# Side-chain replacements in a minibinder for a Myroides DUF4142 protein

The target is a DUF4142 domain-containing protein from Myroides, or possibly one domain of it: MKVALIWFVSFISFFQVSTTDLSKSFQQASLSAEQAQAFYEKALTIKTTDESATLYKGAALVTLAKFEKKIKVKKDLVKEGALLIEAAIEKEPANVEFRLVRLIIQENTPKIVGYYKNIDSDKNMLIKQYSQQTTALKKWIKSYAEQSKAFTADDRNKLL

The starting design is a 63-residue minibinder: SAIDELSPKQKKLAKEYIEFKADGDPEREKIVIEKLEKMSKEELIKLLENFLRAINKKWGDDQ

The two are predicted to dock like this:
């Protein structure tokens, strides 16, 4: 416990650089091809104690598809990215951050590429588990819910 | 066929549509081509325009 608490203070600084850096980079990755590529390279190099690197590599591939000109390559990137996202969630099905990332990816990817089936279930899981999450993850969920068409007004009111 | 009657730009889009739907599967490619060949020119153009609109829908602008 003391090692975890000391590590928590130092690890919050380090963790905010490594995993917060990943989540922050993900949130900016859709702005340009350059930012999408930077996010992808970061996801390849970051080492984590959980499936976060796999999850965010998958998210990065789908984000890269936005900026790809060839329609076949867009589909292939989404297909590969979805496999990695699903693999990470299969290993950590209760990881709320992973479900949030999948929700963001699925809601913001054109339905025609075929990755959209978990939107309602992920949203409902986020609402159910919200109160148990870190302050940082709560802020992210709330911020996304304000923009998301998957969240109704009632859904947003339940984020307490 | 309706595909032969398309403009050069529309023929390129039809090829991309077939490739997208076939997903590298020759049997699926045959099925997709047969479906498109049964359409009128007007139906085919509308399908291709809807395909282009759907694939170019905004990606992650709200993330």
């Amino acid at each position: 416990m003391k090692v975890a608490l000391i590590w928590f203070v130092s690890f919050i600084s380090f963790f905010q650089v490594s995993t917060t850096d990943l989540s922050k980079s993900f949130q900016q990755a859709s702005l340009s091809a350059e930012q999408a590529q930077a996010f992808y390279e970061k996801a390849l190099t970051i080492k984590t104690t959980d499936e976060s690197a796999t999850l965010y590599k998958g998210a990065a591939l789908v984000t890269l598809a936005k900026f790809e000109k060839k329609i076949k390559v867009k589909k292939d990137l989404v297909k590969e990215g979805a496999l990695l996202i699903e693999a990470a969630i299969e290993k950590e099905p209760a990881n709320v951050e992973f479900r949030l990332v999948r929700l963001i990816i699925q809601e913001n990817t054109p339905k025609i590429v075929g990755y959209y089936k978990n939107i309602d279930s992920d949203k409902n899981m986020l609402i159910k588990q919200y109160s148990q999450q870190t302050t940082a993850l709560k802020k992210w969920i709330k911020s996304y819910a304000e923009q998301s068409k998957a969240f109704t007004a009632d859904d947003r009111n339940k984020l307490l | 066929s309706a595909i032969d009657e398309l403009s050069p730009k529309q023929k390129k889009l039809a090829k991309e549509y077939i490739e997208f739907k076939a997903d590298g599967d020759p049997e699926r490619e045959k099925i997709v081509i047969e479906k498109l060949e049964k359409m009128s020119k007007e139906e085919l153009i509308k399908l291709l325009e809807n395909f282009l609109r759907a694939i170019n829908k905004k990606w992650g602008d709200d993330q």

The site is mostly helical and mixes hydrophobic side chains with many lysines. The binder's first and third helices rest on a patch formed by target Ile71, Ile112 and Val113. The loop after the first helix meets target Lys75 and Lys79, while the binder's tail lies by target Lys66, Asn108 and Pro110.

All structures and binding effects here come from computation, and none from experiment. Each candidate makes one replacement in the binder and is compared with the best design so far.

1. What does asparagine in place of Lys58 do, where the binder's tail only grazes target Asn108? Result: predicted binding is stronger, and the replacement is kept. Asn58 makes a backbone-to-backbone hydrogen bond with target Thr109, and binder Gln63 settles against target Ser30. Asparagine readily adopts turn conformations, so it may help the tail bend to fit.

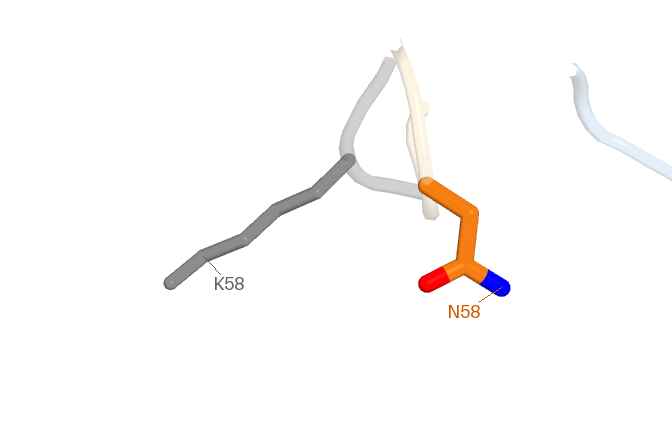
Asparagine in place of Lys58, with the old side chain gray and the new one orange; target residues, blue in close-ups, are too distant to be drawn here. Here and below, any dashes link polar atoms that lie close in one sampled model; a bond that most other predictions lack is treated as absent in the text.

2. Ala54, in the third helix, sits against target Ile112. How does tyrosine in place of Ala54 fare? Result: it is predicted to be very harmful. The candidate has no reliable bound pose, so its contacts are unknown. A space that suits a methyl group probably cannot hold an aromatic ring.

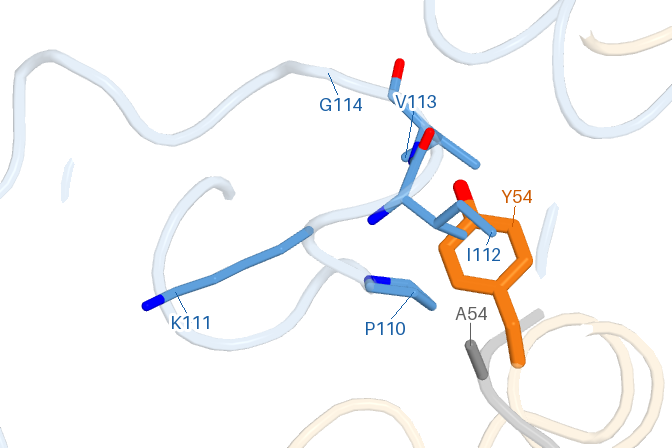
Tyrosine in place of Ala54, overlaid on the earlier pose, with target Pro110, Lys111, Ile112 and Val113.

3. What about arginine in place of Asn58, whose backbone bonds to that of target Thr109? Result: this candidate is predicted to bind more weakly. Arg58 only skims target Glu107, Asn108 and Thr109. Binder Trp59 also loses target Lys74, and binder Gly60 and Gln63 lose target Ser30. As with the original lysine, a long, positive side chain seems to seat the tail less well.

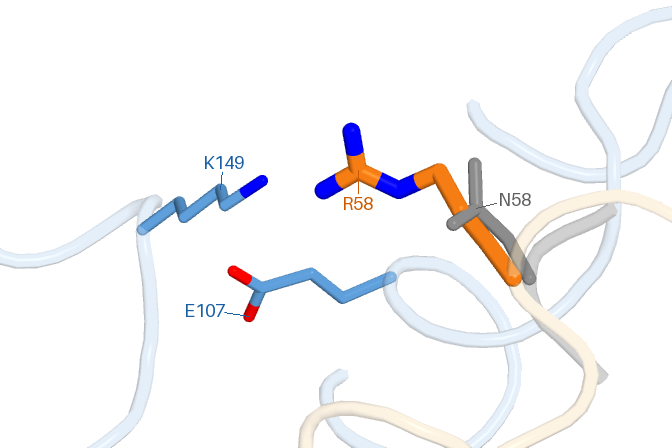
Arginine in place of Asn58, with target Glu107 and Lys149.

4. Asp61, in the tail, forms a salt bridge with target Lys66. What follows from serine in place of Asp61? Result: predicted affinity is about the same, and aspartate stays. Ser61 hydrogen-bonds to target Asn108, while binder Trp59 loses its backbone bond to target Lys66 and binder Gln63 leaves target Ser30. The new bonds may roughly offset these losses and the missing salt bridge.

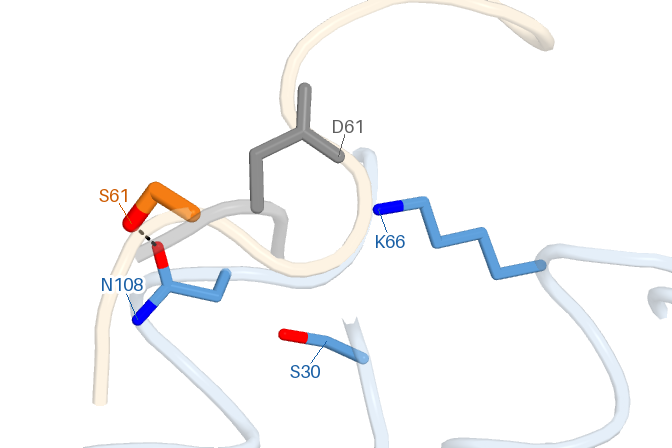
Serine in place of Asp61, with target Ser30, Lys66 and Asn108.

5. Binder Trp59 nestles among target Ala65, Lys66, Lys74, Val78, Thr109 and Pro110, with a backbone hydrogen bond to Lys66. What happens with arginine in place of Trp59? Result: the replacement is predicted to destabilize the complex severely. No dependable pose emerges. The pocket's nonpolar surfaces, including the lysines' carbon chains, likely suit a broad ring, and the lysines' charged tips would repel arginine.

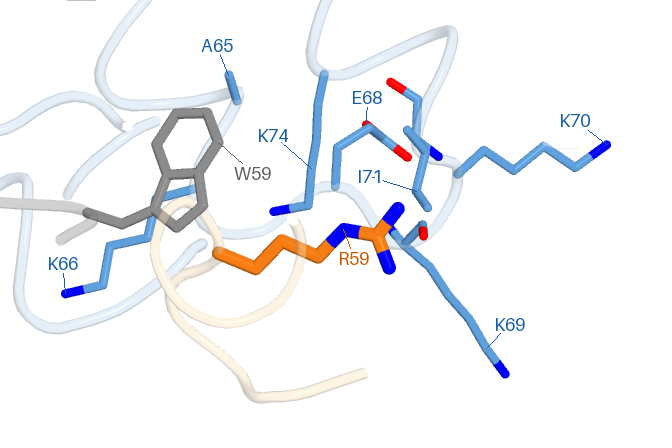
Arginine in place of Trp59, overlaid on the earlier pose, with target Ala65, Lys66, Ile71 and Lys74.

6. Glu16, in the first helix, leans on target Ile71. Does aspartate in place of Glu16 change anything? Result: it is predicted to be harmless but no real gain, and is not adopted. Asp16 still reaches Ile71 and keeps the negative charge, so glutamate's extra carbon appears dispensable.

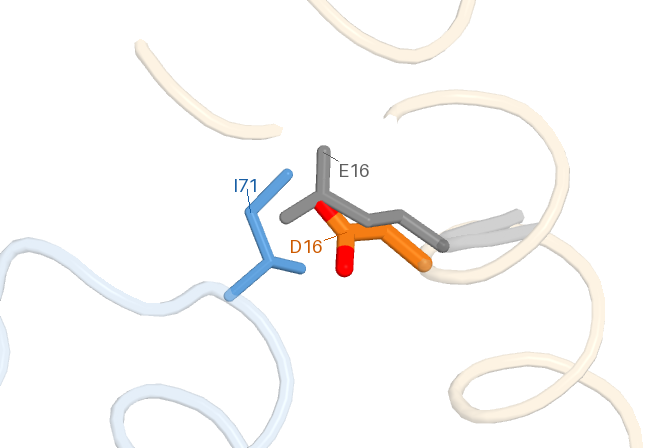
Aspartate in place of Glu16, with target Ile71.

7. At the same contact with target Ile71, how does phenylalanine in place of Glu16 do? Result: predicted binding is much weaker. The binder can no longer be placed with confidence. A hydrophobic ring looks like a natural partner for isoleucine, but its bulk or the lost charge could outweigh that match.

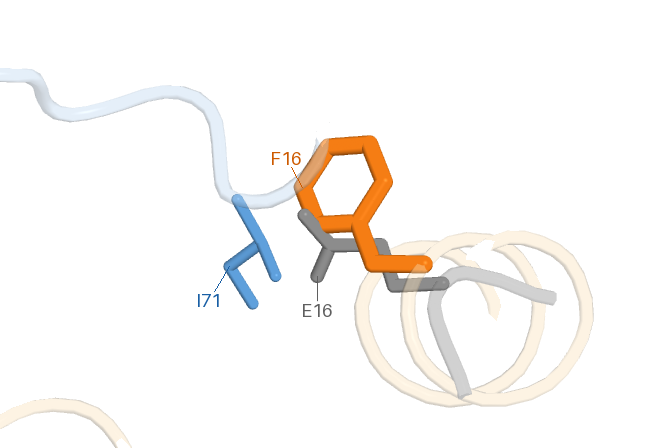
Phenylalanine in place of Glu16, with target Ile71.

8. Gly60, in the tail, makes backbone hydrogen bonds to target Ser30 and Asn108. What comes of tryptophan in place of Gly60? Result: the candidate is predicted to bind more tightly and becomes the best design so far. Trp60 lies against target Ser30, Thr63, Ile105 and Asn108. The two hydrogen bonds go, binder Trp59 loses target Lys74 and Thr109, and binder Gln63 loses target Ser30. Burying surface that glycine leaves uncovered probably more than repays these costs.

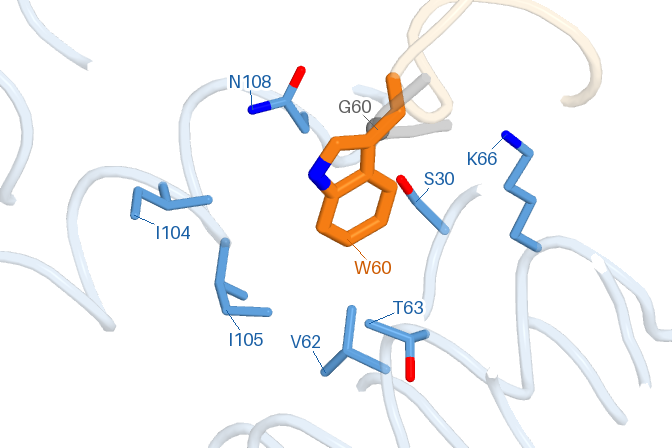
Tryptophan in place of Gly60, with target Ser30, Thr63, Ile104, Ile105 and Asn108.

9. Does glutamine in place of Lys46 matter, at a third-helix position with no lasting target contact? Result: predicted binding is essentially unchanged, and lysine stays. Gln46 makes no lasting contact either, suggesting that this charge lies too far from the interface to count.

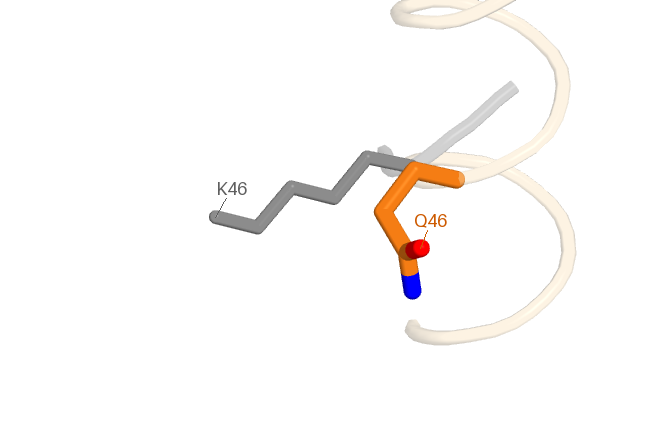
Glutamine in place of Lys46, with no target residue near enough to draw.

10. Ile55, in the third helix, touches target Ile71 and Ile112. What is the effect of phenylalanine in place of Ile55? Result: predicted affinity is lower. The ring keeps both contacts and adds target Lys74 and Val113, but binder Asp23 moves away from target Asp76 and loses its salt bridge to target Lys79. The larger side chain may shift the binder, gaining local contact at the expense of a charge pair elsewhere.

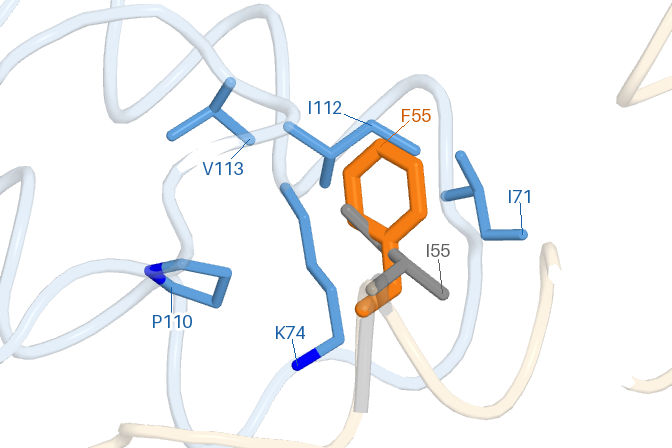
Phenylalanine in place of Ile55, with target Ile71, Lys74, Ile112 and Val113.

11. Binder Asp23 forms salt bridges from its loop to target Lys75 and Lys79, but also lies near the like-charged target Asp76. How does threonine in place of Asp23 compare? Result: it is predicted to bind far more weakly. Thr23 merely brushes Lys75. Losing two salt bridges apparently costs much more than any relief from repulsion returns.

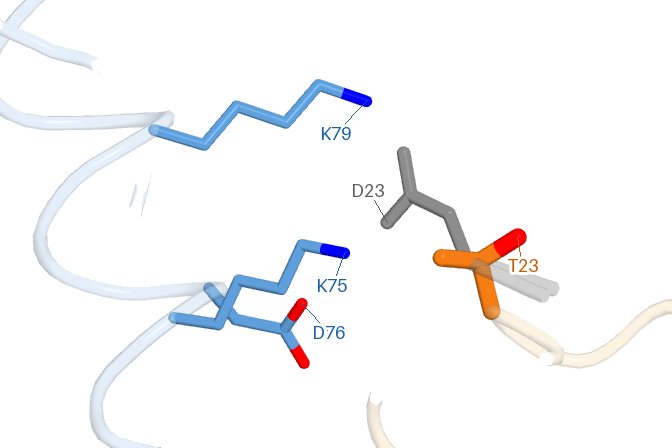
Threonine in place of Asp23, with target Lys75, Asp76 and Lys79.

12. What does valine in place of Glu16 do, where glutamate rests on target Ile71? Result: predicted affinity is far lower, with no trustworthy pose to inspect. Valine is small, so bulk is unlikely to explain both this outcome and phenylalanine's. It is a poor helix former, but the missing negative charge is the simpler shared explanation.

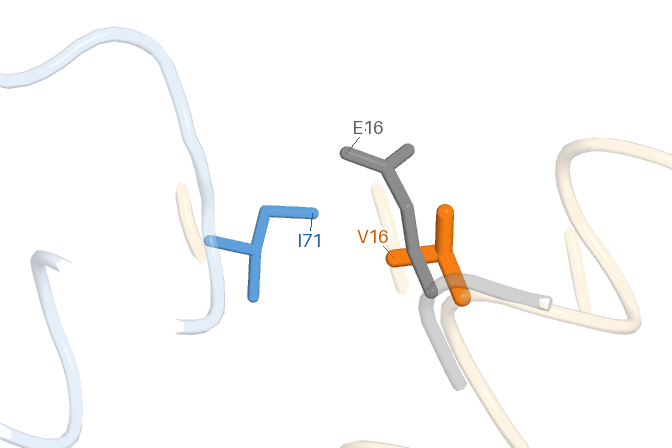
Valine in place of Glu16, with target Ile71.

13. And methionine in place of Glu16, again at the contact with target Ile71? Result: the replacement is predicted to be very harmful, and the bound arrangement is uncertain. Methionine is flexible, comfortable in helices and near glutamate in size, which strengthens the inference that charge matters here.

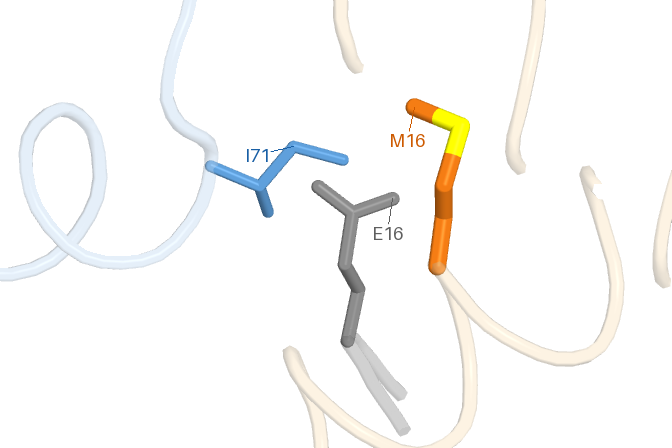
Methionine in place of Glu16, with target Ile71.

14. Gly24, in the loop after the first helix, has no persistent target contact. What happens with aspartate in place of Gly24? Result: it is predicted to stabilize the complex and is carried forward. Asp24 forms a salt bridge with target Lys72, and binder Trp59 regains target Lys74. The new acid also lies near target Asp76, but on this lysine-rich surface attraction seems to outweigh repulsion.

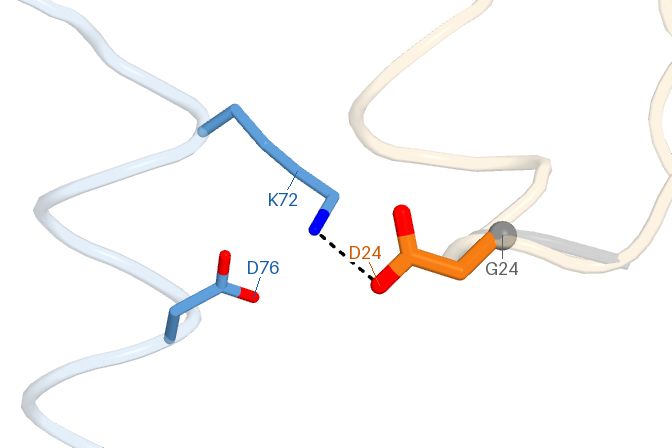
Aspartate in place of Gly24, with target Lys72 and Asp76.

15. With Asp24 now in the binder, how does methionine in place of Glu16 fare at the contact with target Ile71? Result: predicted binding is again much weaker. This time there is a pose to read, in which Met16 still touches Ile71 while binder Trp60 loses a contact with target Ile104. Those contacts hardly explain so large a drop. An acid at position 16 may be drawn to nearby target lysines without forming a direct salt bridge.

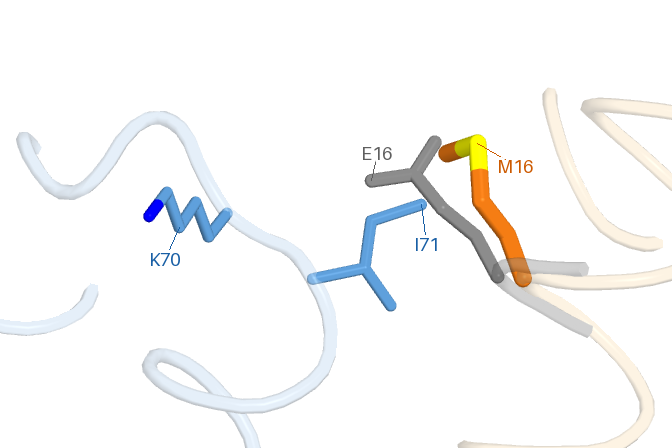
Methionine in place of Glu16, with target Lys70 and Ile71.

16. What about glutamine in place of Asp23, which pairs with target Lys75 and Lys79 and neighbors target Asp76? Result: this is predicted to destabilize the complex greatly. Gln23 makes only glancing contact with Lys75, and binder Trp59 loses target Lys74. Two neutral polar side chains of different lengths now give the same answer, pointing to charge as the requirement.

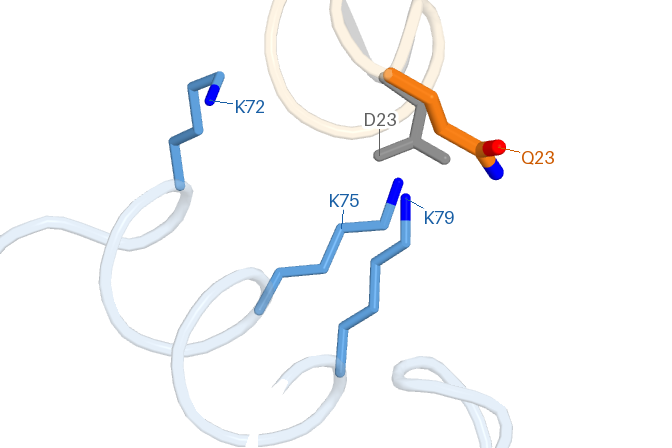
Glutamine in place of Asp23, with target Lys72, Lys75 and Lys79.

17. Glu19, in the first helix, just reaches target Lys72. Does glutamine in place of Glu19 make a difference? Result: the candidate is predicted to bind more weakly. Gln19 touches Lys72 just as lightly, and binder Trp60 loses target Ile104. Since the shape scarcely changes, a loss of longer-range attraction to the target's lysines is a plausible cause.

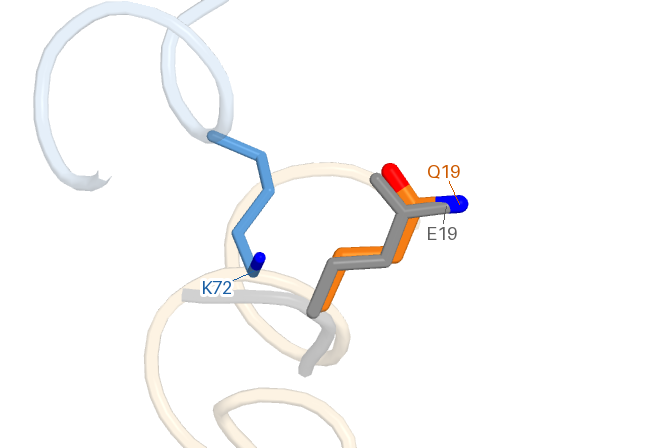
Glutamine in place of Glu19, with target Lys72.

18. Phe20, in the first helix, covers target Ile71, Lys75, Ile112 and Val113, with a backbone hydrogen bond to Lys75. What follows from leucine in place of Phe20? Result: predicted affinity is much lower. Leu20 retains only the packing against Lys75. Elsewhere, binder Asn58 gains target Pro110 and binder Asp23 moves away from target Asp76. Although hydrophobic, leucine probably lacks the reach and flat face needed to span the patch.

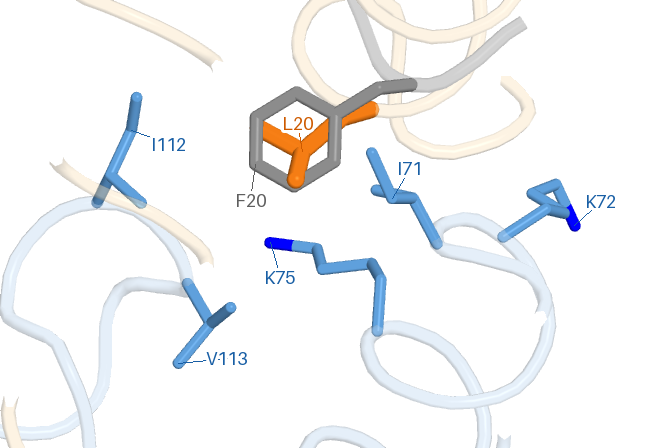
Leucine in place of Phe20, with target Ile71, Lys75, Ile112 and Val113.

The best design overall is candidate 14: SAIDELSPKQKKLAKEYIEFKADDDPEREKIVIEKLEKMSKEELIKLLENFLRAINKNWWDDQ

It carries asparagine in place of Lys58, tryptophan in place of Gly60 and aspartate in place of Gly24. It is predicted to bind far more tightly than the starting design, and its interface is modelled with confidence.

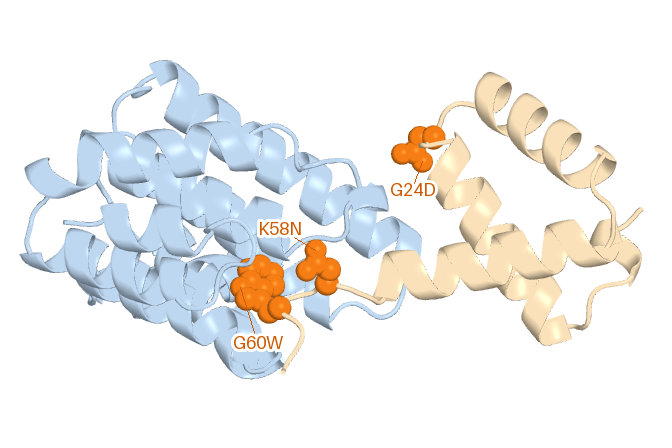
The final complex, with the target pale blue, the binder pale orange and the side chains that differ from the start as orange spheres.

For this target, the predictions favor large aromatic side chains at three binder positions. Phe20 spans the patch of target Ile71, Ile112 and Val113. Trp59 fills the pocket of target Ala65, Lys66, Lys74, Val78 and Pro110, and Trp60 covers target Ser30, Thr63, Ile104, Ile105 and Asn108. Beside the tryptophans, a short, neutral Asn58 is preferred, hydrogen-bonding in the final model to the backbone of target Glu107 and Thr109. Binder Phe51 also rests on the hydrophobic patch, though no candidate tests it.

The predictions also favor negative charge facing the target's lysines. Binder Asp23 pairs with target Lys75 and Lys79, and binder Asp24 with target Lys72. Glutamate or aspartate at binder position 16 and glutamate at 19 appear to help even without salt bridges.

They argue against neutralizing positions 16, 19 or 23, shrinking Phe20 to leucine, or putting a long, positive side chain at 58 or 59. Added bulk is predicted to be helpful at position 60, which seems to have open target surface beside it, but harmful at Ala54 and Ile55, where the third helix already meets the target.